Student: The target is PaREP6 from Pyrobaculum: MAEETKLIRRRAFQYVEIEEILAREAEAREMRRREANWDFINSLPPRLRAALVYYIETGDLYVASRIAGMKMEEFNELRIRANIPHVN

The starting minibinder is: PSREEIIKMLTLRYIAKVHGANTRENLLAEYEGDDEELAKVLRELIREHKEEGREIARQLAAV

Structure prediction before any mutation:
């Protein structure tokens, strides 16, 4: 009885923990979308615009920098200029 | 780390890759035909993503 109850609670916590992590990721994505300066982003060449959109959607600085063809440090400065918060 | 913790970590990594994969595909569809250099980069990243997903699946099967 006590052991079975512990296992059931552990499974419930693991499920809730995964859903909470996914919810926080979705919240972070929405914050990036909402706070981004879209006038600035839309004024950029297509490759840089695509890289910033990818970052907004995923929070993945490394892959976004590869899309932009930049070093991560340089892309991070572009992110700041676009007013995209670094929330993951 | 416990087997359960490894499974959880791999599962979360796999789920996170789904949105990244969809985003790469949507960007490729948007720029394919208009910016071939960007399209080449996106195709390479899509290929890498598929291989990473296969690796995660192999690790999950081995746990």
């Amino acid at each position: 009885m006590a052991e079975e109850t512990k296992l059931i609670r552990r499974r419930a916590f693991q499920y809730v923990e995964i859903e909470e992590i996914l919810a926080r990721e979705a919240e972070a994505r929405e914050m990036r979308r909402r706070e981004a300066n879209w006038d600035f982003i839309n004024s950029l060449p297509p490759r840089l615009r695509a890289a910033l959109v990818y970052y907004i959607e995923t929070g993945d600085l490394y892959v976004a920098s590869r899309i932009a063809g930049m070093k991560m440090e340089e892309f991070n400065e572009l992110r700041i200029r676009a007013n995209i918060p670094h929330v993951n | 780390p416990s087997r359960e913790e490894i499974i959880k970590m791999l599962t979360l990594r796999y789920i996170a890759k789904v949105h990244g994969a969809n985003t790469r595909e949507n960007l490729l569809a948007e720029y394919e035909g208009d910016d071939e250099e960007l399209a080449k980069v996106l195709r390479e990243l899509i290929r890498e993503h598929k291989e990473e997903g296969r690796e995660i699946a192999r690790q999950l099967a081995a746990v």

Tutor: All structures and binding effects discussed here are computed predictions, not experimental measurements.

Student: What happens with the binder replacements H19Y, T23V and D34E?

Tutor: H19 hydrogen-bonds to target R29 and E57, T23 rests against target Y54 and E57, and D34, in a loop, has no stable contact. The mutant ranks higher and becomes the working design. Y19 and V23 keep those partners and both reach target T58, while E34 stays off the interface. Fuller packing may help, but no single replacement can take the credit.

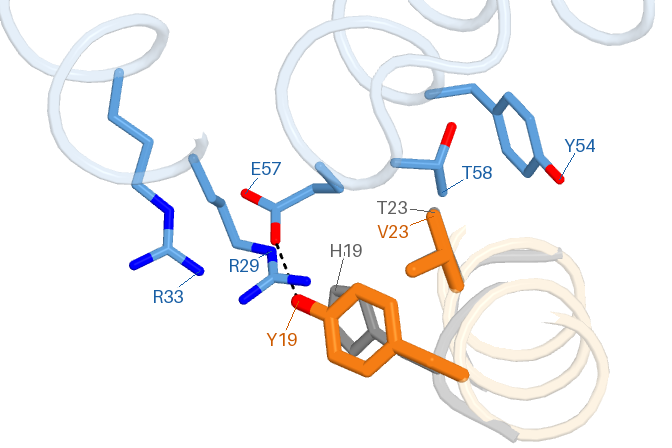
H19Y and T23V, with old side chains gray, new ones orange, and target residues including R29, Y54, E57 and T58 blue. Dashes in these pictures mark polar contacts in a single prediction; the text follows the consensus of the predictions, so the two can differ.

Student: L38, in the binder's second helix, lies against target R47 and A50. What does L38E do?

Tutor: It ranks far lower, and the binder cannot be placed with confidence. Glutamate might seem a partner for arginine, but this spot probably needs nonpolar packing.

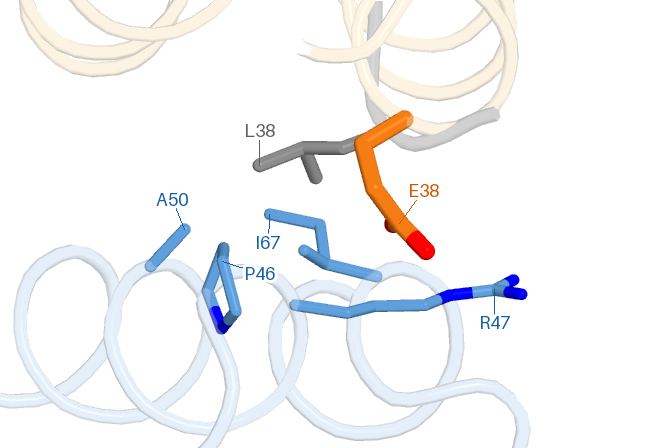
L38E laid onto the earlier pose, near target P46, R47, A50 and I67.

Student: How about Y19Q, L42S and L45E together?

Tutor: Y19 meets target R29, E57 and T58, and both leucines touch target I67. The combination is predicted to be severely damaging, with no reliable binding arrangement. Making the leucines polar plausibly removes hydrophobic cover from I67, though the effects cannot be separated.

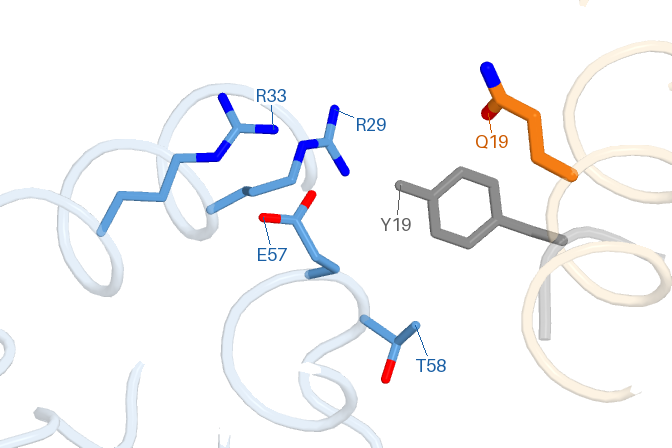
Y19Q beside target R29, R33, E57 and T58.

Student: Binder E37 forms a salt bridge with target R47. What about E37F?

Tutor: That mutant ranks much worse. Its placement is too uncertain to give new contacts, so the cause is unclear and need not be the missing salt bridge.

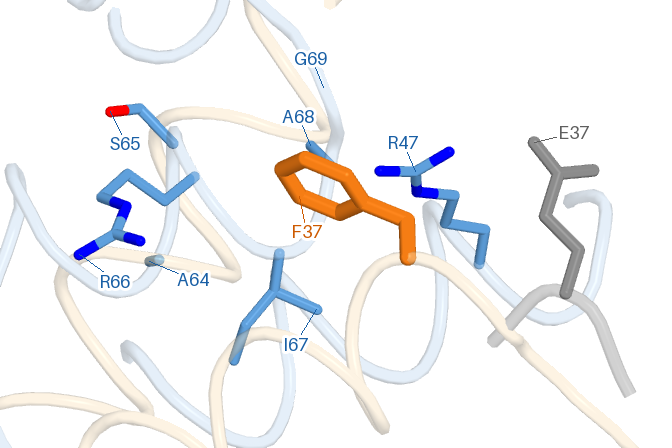
E37F superimposed on the earlier pose, near target R47, R66 and I67.

Student: And A16F, in the binder's first helix?

Tutor: A16 makes no lasting contact with the target. With phenylalanine the modelled interface improves, and A16F joins the working design. The ring reaches target L22 and E25, apparently filling space that alanine leaves empty. Elsewhere, binder K8 gains contact with target I18, while binder E4 loses its packing against target R10.

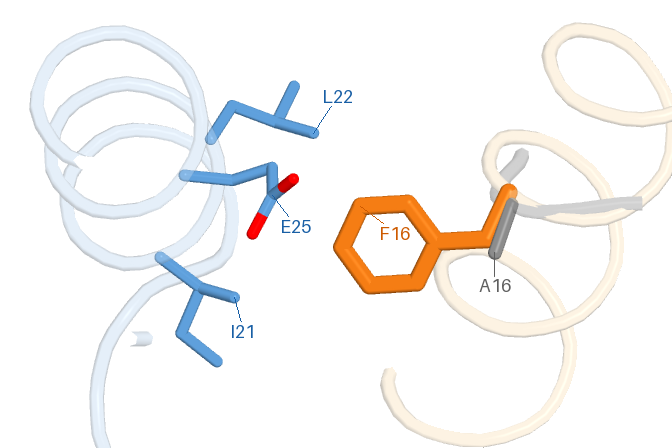
A16F with target I21, L22 and E25.

Student: Binder L27 sits against target A50 and Y54. How does L27V fare?

Tutor: The modelled interface deteriorates sharply. Valine only grazes A50, and binder E37 loses its salt bridge to target R47. A shorter side chain that branches near the backbone probably cannot span the gap from the first helix.

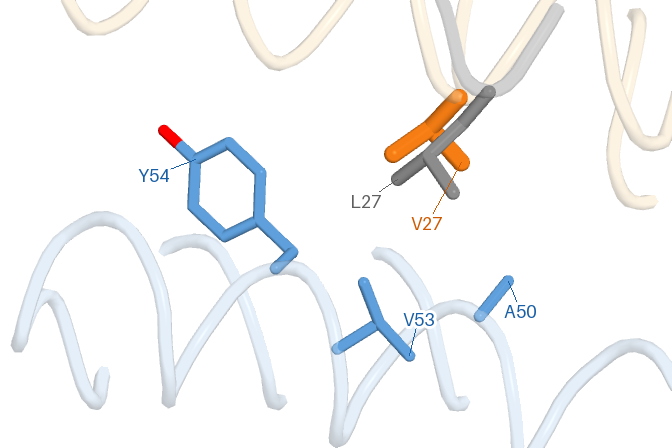
L27V facing target A50, V53 and Y54.

Student: What about D35Y, in the binder's loop?

Tutor: D35 just brushes target P46 and R47. The mutant ranks far lower, with no dependable placement on the target. Such faint contacts do not explain this, though aspartate might support the loop's shape.

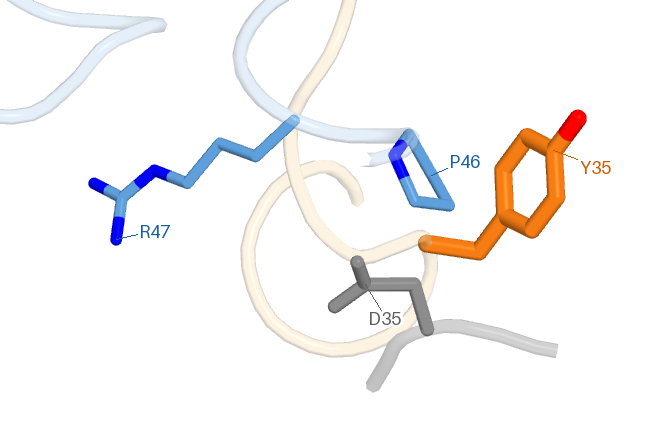
D35Y laid onto the earlier pose, beside target P46 and R47.

Student: What does L38E do now that the binder carries F16?

Tutor: L38 still rests on target R47 and A50, and the replacement is again predicted to be highly damaging. No trustworthy arrangement emerges, suggesting that extra packing on the first helix cannot offset a charge here.

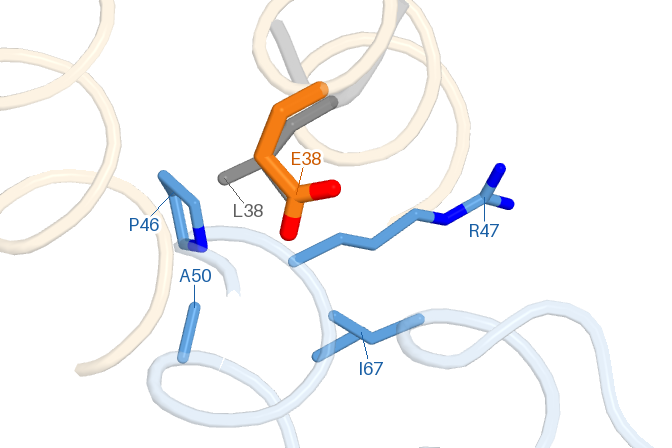
L38E overlaid on the earlier pose, with target P46, R47, A50 and I67.

Student: Binder L12 touches target I18, I21 and L22. What follows from L12I?

Tutor: The ranking is essentially unchanged, so the working design keeps leucine. Isoleucine holds I18 and I21 but not L22, and presumably covers enough of this hydrophobic patch.

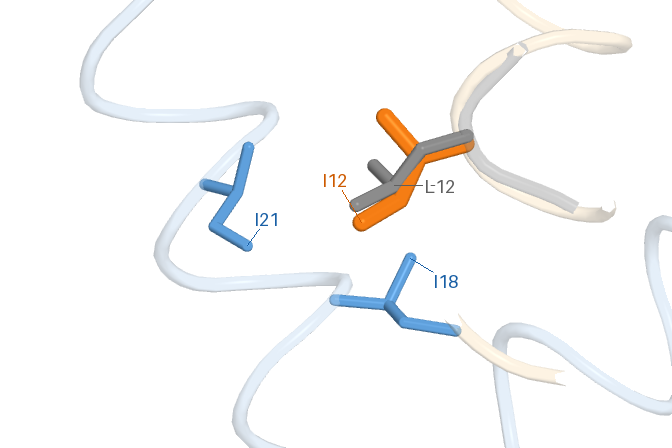
L12I near target I18 and I21, with the old binder laid onto the new pose.

Student: And R24L, where the binder's arginine leans on target Y54?

Tutor: It ranks far higher and is carried into the working design. Leucine also lies against Y54, while binder K8, L27 and L38 gain packing with target E17, V53 and P46, respectively. A compact nonpolar side chain may suit the aromatic ring better and let the helices settle. Binder E37 loses its salt bridge to target R47, so that pairing appears dispensable.

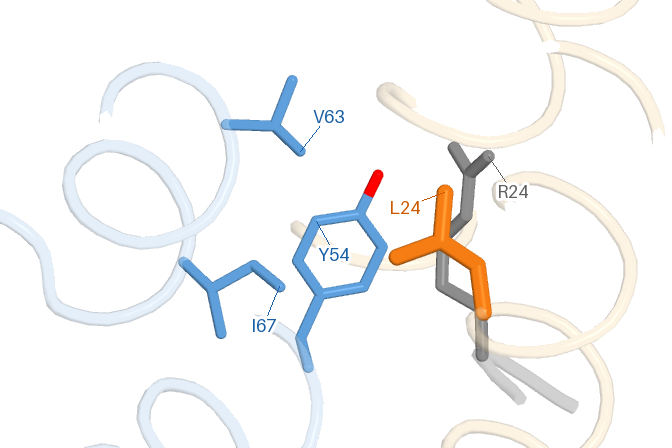
R24L with target Y54, V63 and I67.

Student: Binder Y19 hydrogen-bonds to target R29 and E57 and touches T58. What happens with Y19S?

Tutor: It is predicted to be tolerated, without gain, so Y19 stays. Serine has no persistent target contact, and the hydrogen bond from binder H49 to target Y54 also disappears. Tyrosine's bonds seem to add little, perhaps because water can satisfy the same groups.

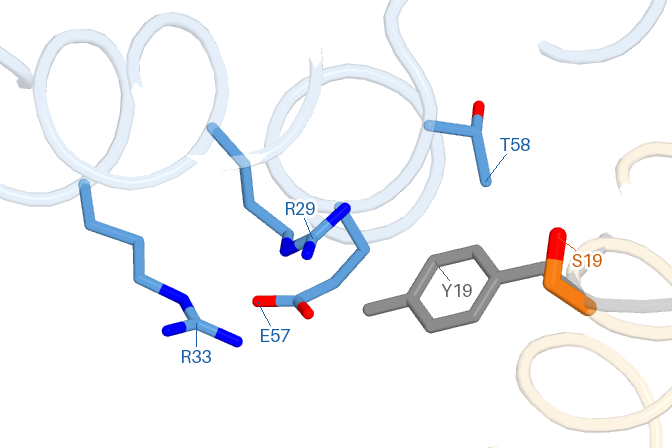
Y19S near target R29, E57 and T58.

Student: What about combining Y19D, L27F and V41Q?

Tutor: Y19 has those same partners, L27 covers target A50, V53 and Y54, and V41 skims target R47, R66 and I67. The mutant ranks much worse. D19 pairs with target R9, F27 keeps leucine's partners, and Q41 touches I67 while hydrogen-bonding to R47 and the R66 backbone. The start of the binder's first helix now meets target Y15, and binder F16 loses target E25. This suggests a shifted fit, with no one replacement clearly responsible.

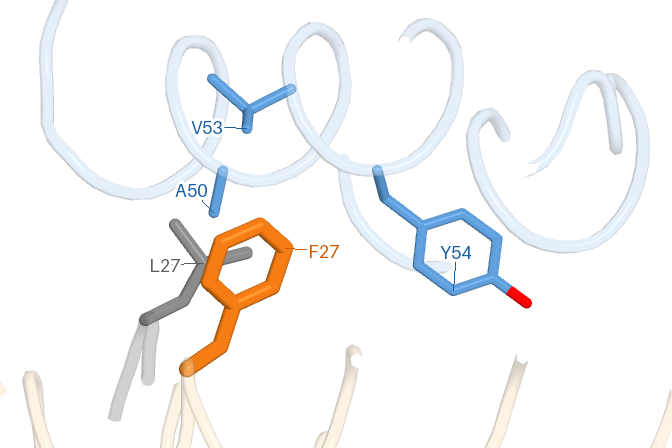
L27F against target A50, V53 and Y54.

Student: And Y19H, restoring the starting residue?

Tutor: Tyrosine's contacts with target R29, E57 and T58 are again at stake. The mutant ranks level with the working design and is not adopted. Histidine hydrogen-bonds to the backbone of E57, and the position again looks permissive.

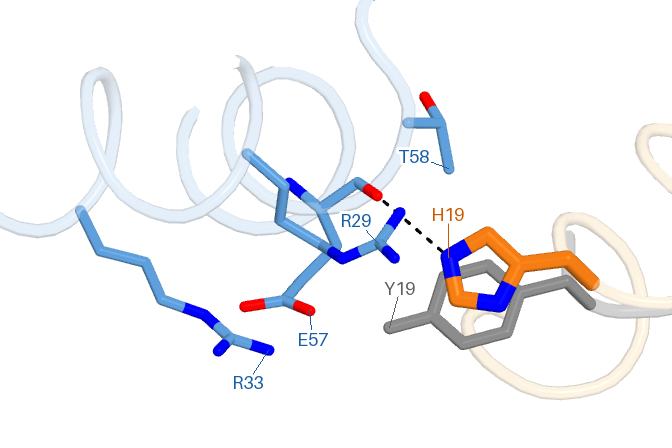
Y19H beside target R29, E57 and T58.

Student: Binder I15 contacts target L22. How does I15L compare?

Tutor: The modelled interface holds steady, and I15 is retained. Leucine touches L22 too, so either hydrophobic shape seems to serve.

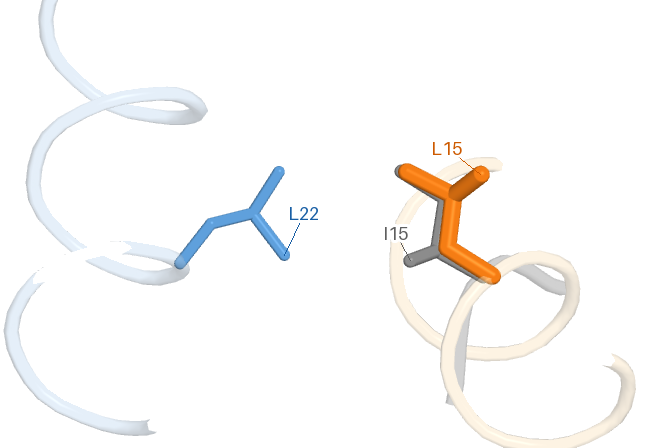
I15L next to target L22.

Student: What do E4I, Y19F and G20D do together?

Tutor: E4 forms a salt bridge with target R10 and touches Q14, Y19 bonds to target R29 and E57, and G20 scarcely reaches target Y54 and T58. The set is predicted to be tolerated but no better, leaving the working design unchanged. I4 keeps Q14, F19 rests on R29, and D20 meets T58 close to the like charge of target D60. The lost polar contacts appear inessential, though gains and losses could cancel.

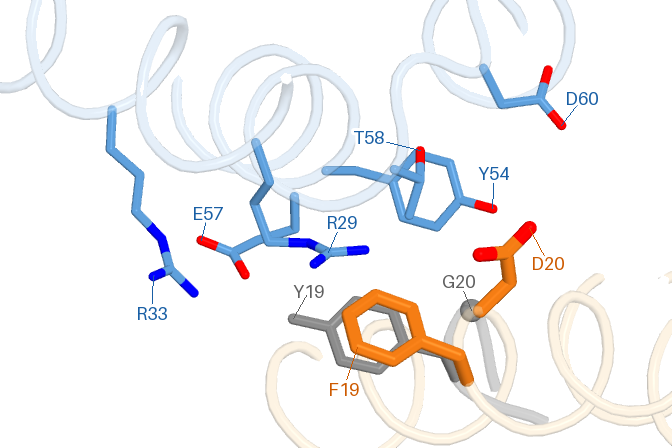
Y19F and G20D near target R29, Y54, T58 and D60.

Student: How about K8N, G20M and L45D?

Tutor: K8 lies along target E17 and I18, forming a salt bridge with E17. G20 has only its faint contacts, and L45 nestles against target V63, R66 and I67. This mutant ranks lower. N8 hydrogen-bonds to target Q14 and keeps I18, and M20 touches target T58, but D45 hardly reaches V63 and I67. A short, charged residue on that hydrophobic patch is a likely cause, although it is not isolated.

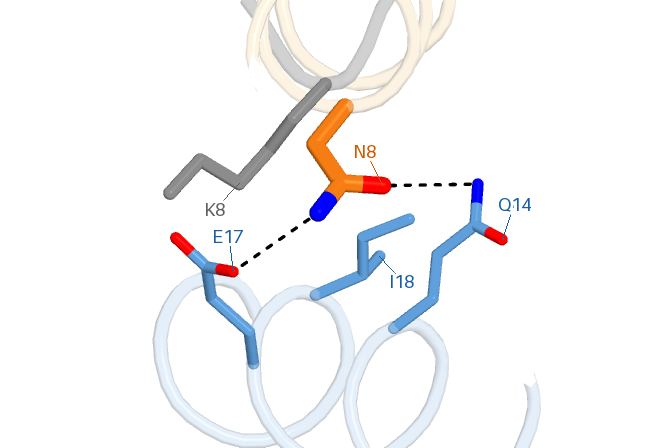
K8N with target Q14, E17 and I18.

Student: And I15V, L38F and E48L?

Tutor: I15 touches target L22, L38 fits against target P46, R47 and A50, and E48 forms a salt bridge with target R66. The modelled interface deteriorates greatly. V15 keeps L22, F38 trades P46 for target I67, and L48 has little contact with R66. Binder V23, L27 and L42 each lose some packing. The bulky ring may displace its neighbours, or the lost salt bridge may matter, and valine could contribute too.

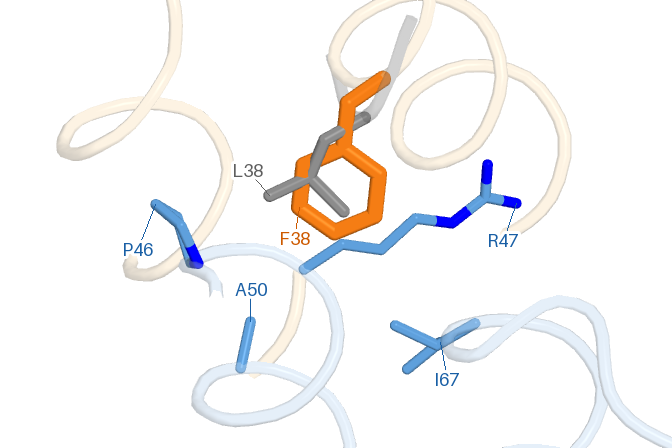
L38F among target P46, R47, A50 and I67.

Student: What happens with K8E, Y19K and L27Q?

Tutor: K8 engages target E17 and I18, Y19 meets target R29, E57 and T58, and L27 covers target A50, V53 and Y54. The mutant ranks about the same and is not kept. E8 retains I18, K19 has no stable partner, and Q27 touches A50 and hydrogen-bonds to its backbone. Binder L24 also gains target I67. Glutamine is longer than valine, so reach may matter more at position 27 than strict hydrophobicity.

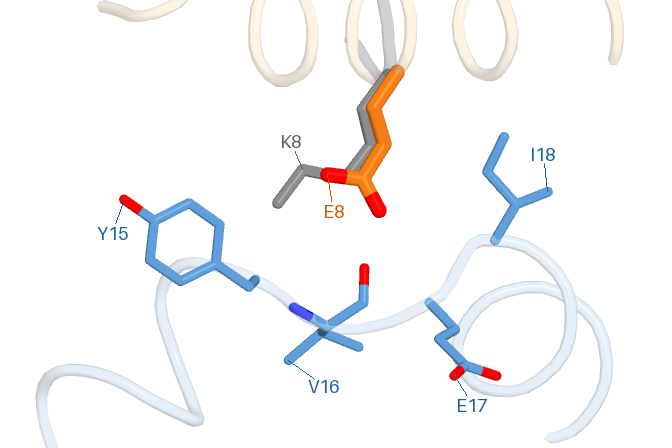
K8E near target Y15, E17 and I18.

Student: Which design ranks best overall?

Tutor: The working design carrying A16F, H19Y, T23V, R24L and D34E. It ranks far higher than the start, and its interface is predicted with confidence: PSREEIIKMLTLRYIFKVYGANVLENLLAEYEGEDEELAKVLRELIREHKEEGREIARQLAAV

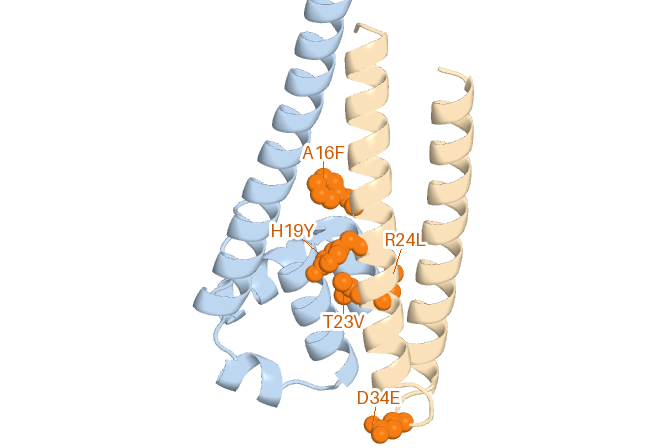
The whole final complex, with the target pale blue, the binder pale orange, and side chains that differ from the start as orange spheres.

Student: So what does this target want from a binder?

Tutor: The predictions favor a largely hydrophobic face across both helices. On the first, binder L12, I15 and F16 cover the patch around target I21 and L22, with leucine or isoleucine acceptable at 12 and 15. Binder V23, L24 and L27 gather around target Y54, and binder Y31 meets target P46, R49 and A50. The clearest individual gains come from an aromatic ring at 16 and, especially, leucine at 24.

On the second helix, the predictions favor leucine at 38, against target P46, R47 and A50. They also support keeping binder L42 and L45 on target I67, and binder E48 paired with target R66, though that evidence comes from combined replacements.

Binder position 19 accepts varied side chains, and the salt bridges from 4 and 8 appear optional. The replacements to avoid are glutamate at 38, valine at 27, tyrosine at 35 and phenylalanine at 37. With less certainty, the predictions also disfavor acidic residues at 45 and bulky rings at 27 or 38.